Student: What surface does this nanobody cover on its target, a putative quinol monooxygenase from Rhodobacterales?

Target: MTEFCISAGIEATGVLPLAETEALLAGLVRATATEPGCIAFEIRQSLEDPRKFTLWERWTSEAALKAHYDYPHTRHVLETGATRVVYIEKLGAIGQAVPAPAQE

Starting binder: QVQLVESGGGLVQAGGSLRLSCTASGRTSSINVYAWFRQAPGKEREFLATVSWSTGRTYYMDSVKGRFTISRDKGKNTVYLQMDSLKPEDTAVYYCTAQKFGIDYQEYWGQGTQVTVSS

Backbone model:
């Protein structure tokens, strides 16, 4: 099984107050965690500019990510215009997972 | 590819109205939302309003809510921005945008149309 990983950056547009945008994104994280094929879905807010958010996503397959965009919880967030995408990067692994815990 | 062509800009006196149009062509079937932005000289681009293509649901910035109305006509592949009660502060280049959601996210921009509101 080859994971399909995403790093993405998004920015709040101001169409909603920032606190409401944060709540919308928090709800997206919770709903996305229930999807088949979602291994990890995290959103972190920038400490320097609170309008900026970084997403880290791990999916069991590309098909799982494509299905994610069809769920109502995802489409709702995107259609509000509360955020806009700054970048999306599709990621492959470099090397293999280390089988033992890292030392030091 | 999607091309967006804005029209309807021009010179108008304060208190007046204009209707902007944005006609989409090309591979438009995958577009999820359209939006309007504007940029005044020396300022950052400002998001104004968005409309979902499939549902017609709209969202507005507070600065234009009640004065501007975004709408769509699926039959003409066209999005509109009705601007009422115009103020000199609304003077800007207005841009139509279209977004395709998904793993192959795309954002398309028109070339813009000038709106000038005189006092």

Tutor: It covers helices bearing target L65, L78 and E79, a strand bearing R84 to I88, and a loop around V15. The structures, and whether a mutation strengthens, weakens or preserves binding, are computed rather than measured. Each mutant is built on and compared with the best design so far, the template.

Student: Would N32D hurt how this binder sticks to the target?

Tutor: No, it's predicted to help, so it enters the template. In CDR1, N32 only grazes target R75, whereas the negatively charged aspartate forms a salt bridge with it.

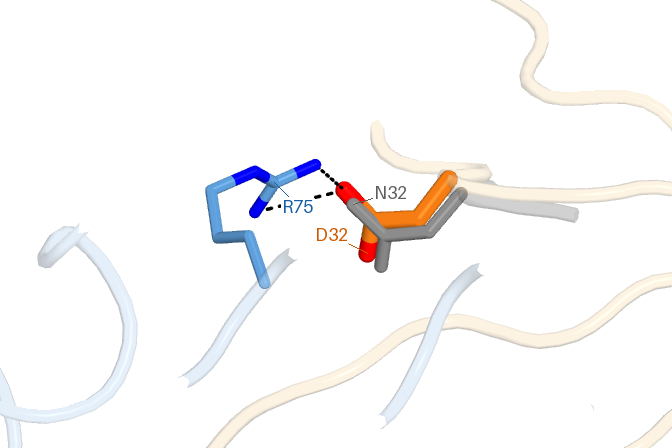
N32D beside target R75, with the old side chain gray, the new one orange and target residues blue. In every panel, a dashed line is a polar contact in that particular model; the description keeps to bonds found in a majority of the models.

Student: Tell me whether Q99E affects binding.

Tutor: It seems to: predicted binding weakens sharply, so Q99 stays. This CDR3 glutamine has no stable contact with the target, and the mutant can't be placed reliably, so contacts don't explain the loss.

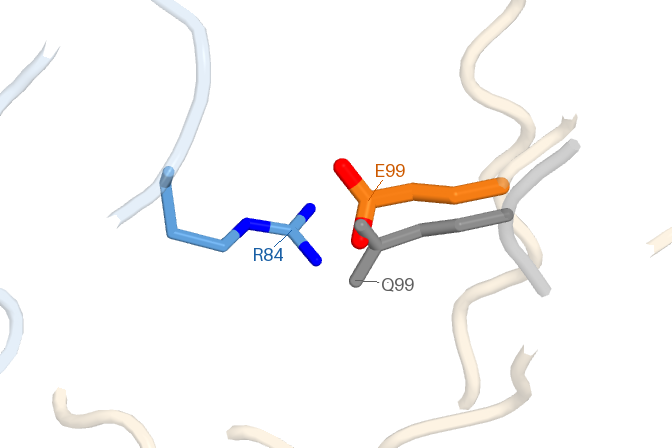
Q99E with target R84.

Student: What verdict would you give S52V?

Tutor: Favourable; modelled binding goes up, and we keep it. In CDR2, serine's hydrogen bond to target E79 gives way to valine packing against that residue. Glutamate's carbon stem may suit a nonpolar neighbour.

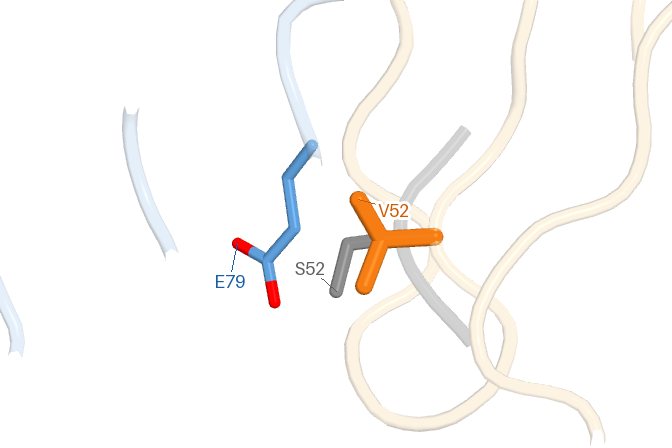
S52V with target E79.

Student: If we make F101V, do we lose affinity?

Tutor: Yes, predicted affinity falls steeply, so F101 stays. This CDR3 ring rests against target L78 and E79. Valine is probably too short to replace it, though the mutant has no dependable pose to inspect.

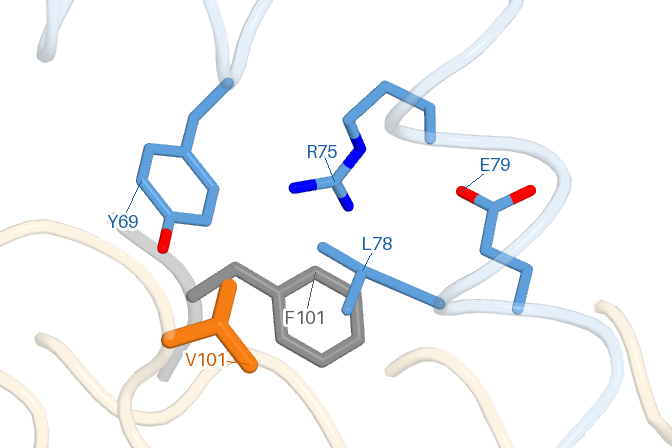
F101V with target Y69, R75, L78 and E79.

Student: Is the mutant with W53T and F101L a stronger binder than the template?

Tutor: No, it's predicted to be much weaker, and both mutations are dropped. Neither residue at CDR2 position 53 makes lasting contact, while L101 keeps target L78 but loses E79. That loss may matter, but the mutations' effects can't be separated.

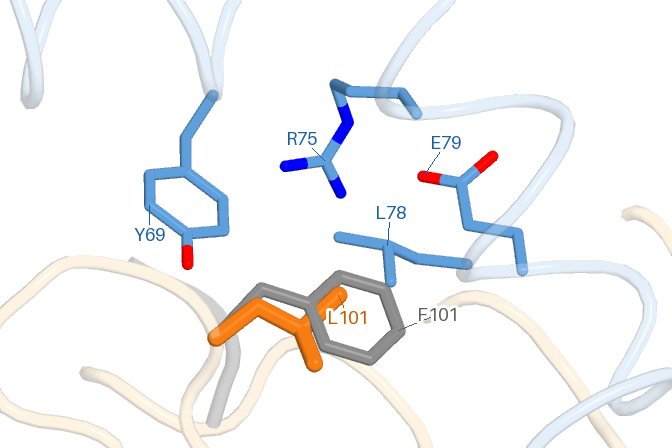
F101L with target Y69, R75, L78 and E79.

Student: Estimate whether F101W improves, impairs or maintains binding.

Tutor: It's expected to impair it badly, so the template stands. Tryptophan retains target L78 and E79 and adds R75, but binder V33 loses target E79, and binder E44 loses its salt bridge to target R51. The bigger ring may shift the whole binder.

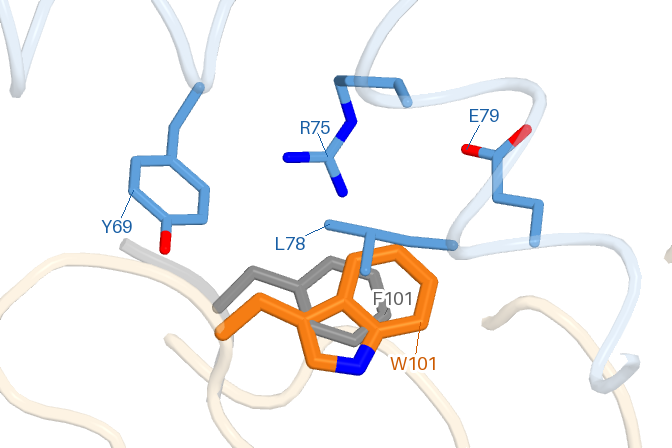
F101W with target Y69, R75, L78 and E79.

Student: Would Y105K hurt binding?

Tutor: No, it's predicted to help, and it's carried forward. In CDR3, tyrosine lies against target V85 and I88. Lysine keeps both, adds V86 and hydrogen-bonds to its backbone. Binder G102 also gains a backbone hydrogen bond to target Y69, while binder I103 trades its backbone bond to target K90 for packing. Together these apparently outweigh placing a positive charge near target R84.

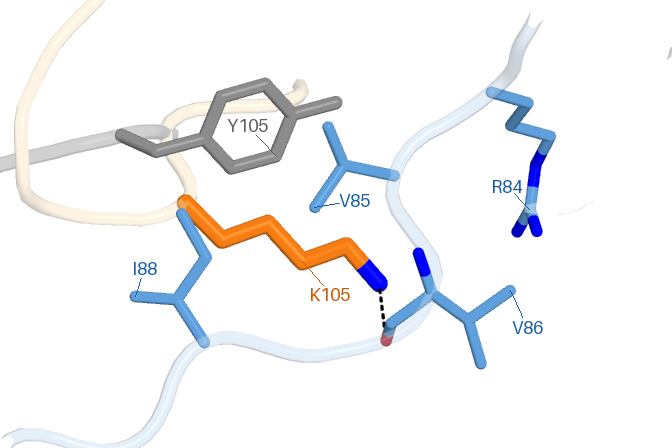
Y105K with target R84, V85, V86 and I88.

Student: Tell me whether Y59Q together with I103L affects binding.

Tutor: It seems to: computed binding weakens greatly, so neither is kept. In CDR2, Q59 holds target T80 but loses tyrosine's contact with E79. In CDR3, L103 exchanges target Y69 for F4. Binder V33 and K105 also lose target E79 and V85, respectively. This pair alone can't tell us which mutation is responsible.

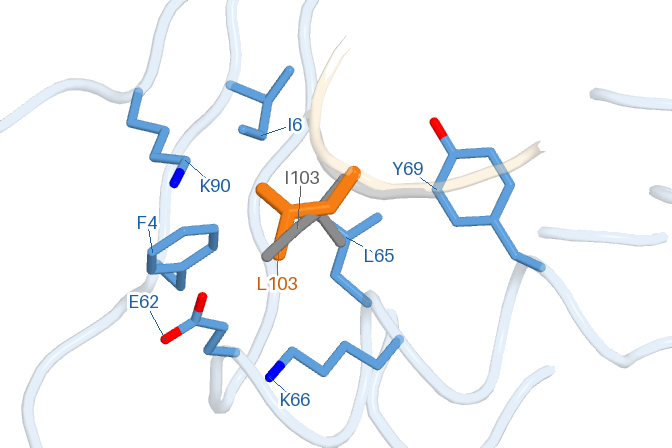
I103L with target residues including F4, E62, L65, K66, Y69 and K90.

Student: What's your verdict on K105L?

Tutor: Neutral; predicted binding is about flat, and K105 stays. Leucine touches target V85 and I88, giving up the V86 contacts but also the like charge near R84. Those changes may roughly cancel.

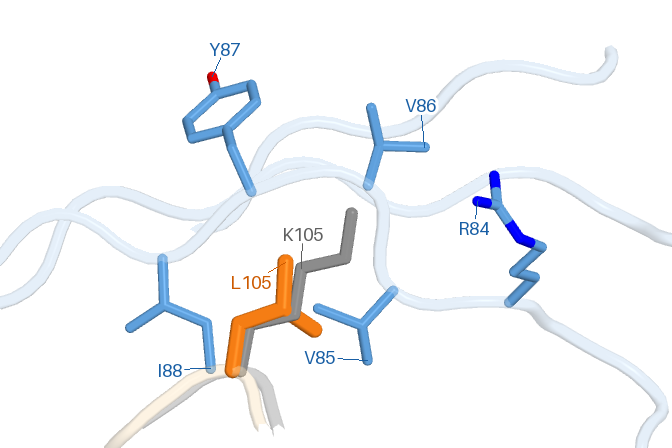
K105L with target R84 through I88.

Student: Do we lose affinity with G102Y?

Tutor: Yes, a great deal is predicted to go, so glycine stays. Its backbone hydrogen bond to target Y69 disappears, and tyrosine merely brushes K66, Y69 and D70. Binder K105 also no longer sits near target R84, suggesting that the added bulk rearranges CDR3.

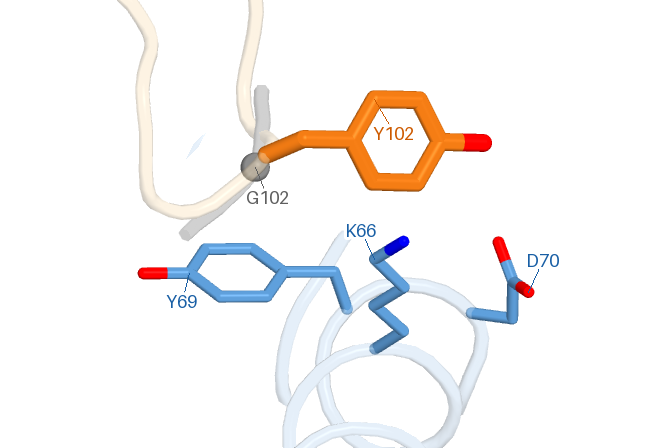
G102Y with target K66, Y69 and D70.

Student: Does the F101Y mutant bind more strongly than the template?

Tutor: No, far more weakly by prediction, so it's set aside. Phenylalanine's contacts with target L78 and E79 give way to an uncertain pose. Perhaps the extra hydroxyl lacks room or a partner.

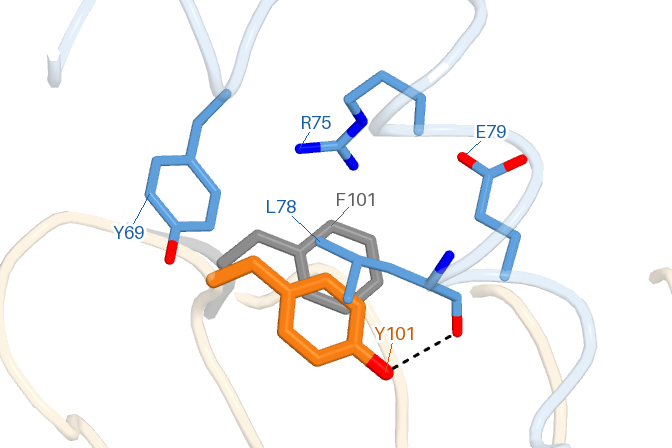
F101Y with target Y69, R75, L78 and E79.

Student: Estimate whether I103L alone improves, impairs or maintains binding.

Tutor: It's expected to impair it severely, so I103 remains. Leucine gains target F4 but loses K66 and Y69. The hydrogen bonds from binder G102 to target Y69 and from binder K105 to target V86 go too. Isoleucine branches nearer the backbone, which may hold this loop in shape.

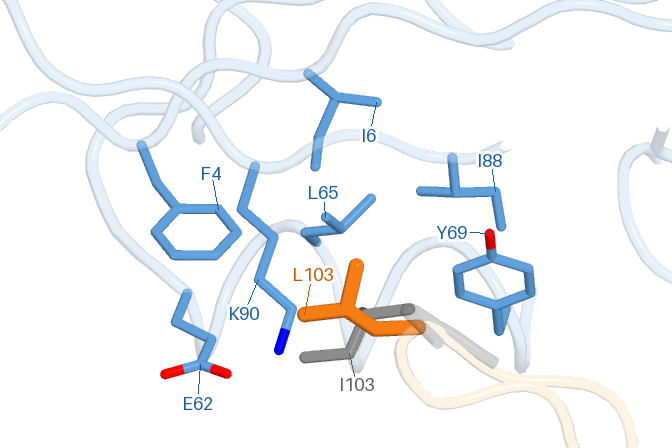
I103L with target residues including F4, E62, L65, Y69 and K90.

Student: Would D32E hurt the binder's grip?

Tutor: Yes, it's predicted to hurt a lot, and D32 stays. Both acids form a salt bridge with target R75, but binder R45 now approaches the similarly positive target R84. The longer side chain may nudge the binder into a poorer position.

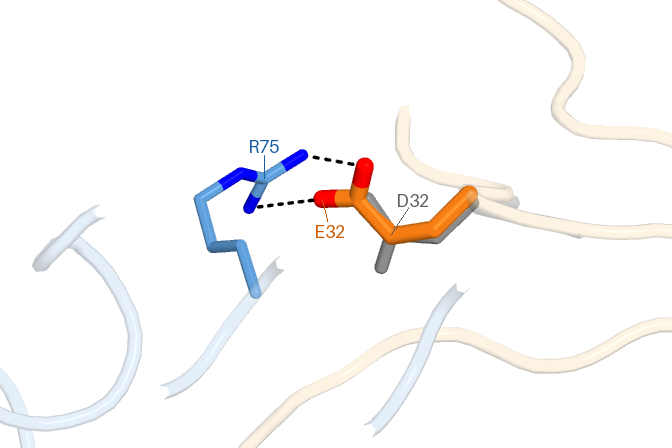
D32E with target R75.

Student: Tell me whether the reversal V52S affects binding.

Tutor: It seems to: modelled binding drops sharply, so valine stays. Serine regains its hydrogen bond to target E79 and still lies against it, so the contacts alone don't explain this. Possibly the bond doesn't repay the cost of stripping water from the hydroxyl.

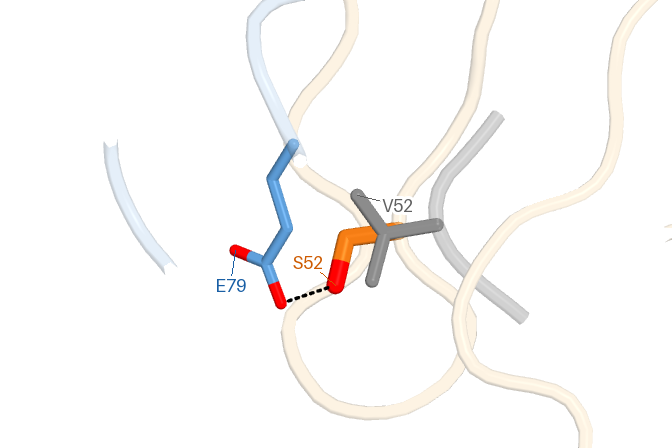
V52S with target E79.

Student: What verdict would you give T50I with Y59Q?

Tutor: Favourable; predicted binding rises, and both join the template. In CDR2, T50 only skims target E79 and T80, whereas isoleucine settles against G81. Binder position 59 moves from target E79 and T80 to V15. The larger nonpolar side chain may fill space beside the glycine, but neither mutation is tested alone, so they share the credit.

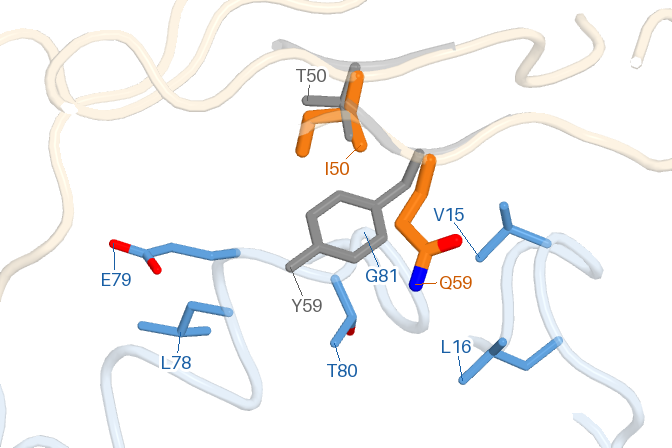
T50I and Y59Q with target residues including V15, E79, T80 and G81.

Student: If we make D32Q, do we lose affinity?

Tutor: Yes, computed affinity falls, so we keep aspartate. Neutral glutamine loses the salt bridge to target R75 and finds no steady replacement, which suggests the charge matters.

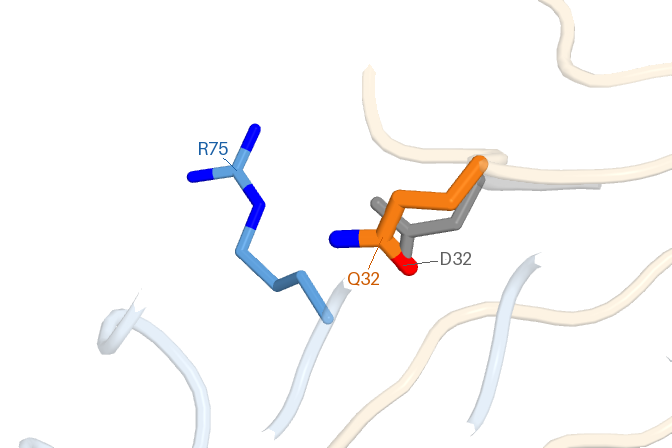
D32Q with target R75.

Student: Which design comes out best overall?

Tutor: The one carrying N32D, T50I, S52V, Y59Q and Y105K. It's predicted to bind far better than the start, with a confidently modelled interface.

Its sequence: QVQLVESGGGLVQAGGSLRLSCTASGRTSSIDVYAWFRQAPGKEREFLAIVVWSTGRTQYMDSVKGRFTISRDKGKNTVYLQMDSLKPEDTAVYYCTAQKFGIDKQEYWGQGTQVTVSS

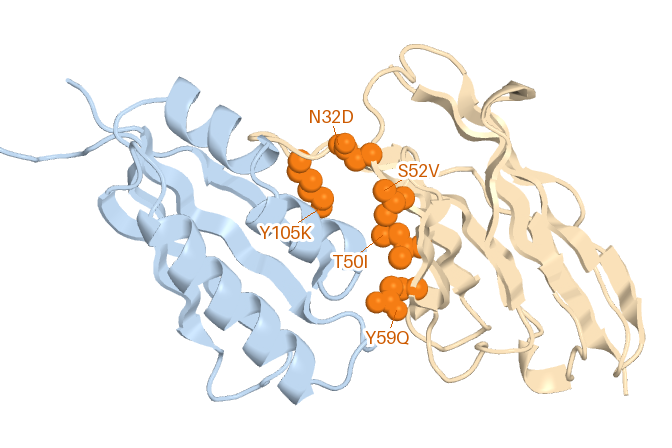
The whole final complex, with the target pale blue, the binder pale orange and side chains that differ from the start as orange spheres.

Student: So what does this target want from a binder?

Tutor: The predictions favour a closely fitted CDR3 on the target's helices: phenylalanine at 101 against target R75, L78 and E79, glycine at 102 bonding to Y69, and isoleucine at 103 among E62, L65, K66, Y69 and K90. At binder position 105, lysine or leucine suits the strand.

They also favour a short acid at 32 facing target R75, a small nonpolar residue at 52 against target E79, and I50 paired with Q59 over target G81 and V15. In the final model, binder R57, D104 and E107 form salt bridges with target E79, K90 and R84, respectively. Binder F37 meets target R84, and binder F47 and M61 cover the loop around target V15, though no mutant probes these supporting positions.

The predictions argue against glutamate at binder position 99, tyrosine at 102, serine at 52 and a neutral amide at 32. They also warn against trusting swaps that look conservative: D32E, F101Y and I103L each carry a large predicted cost, so this surface seems to need exact shape as well as suitable chemistry.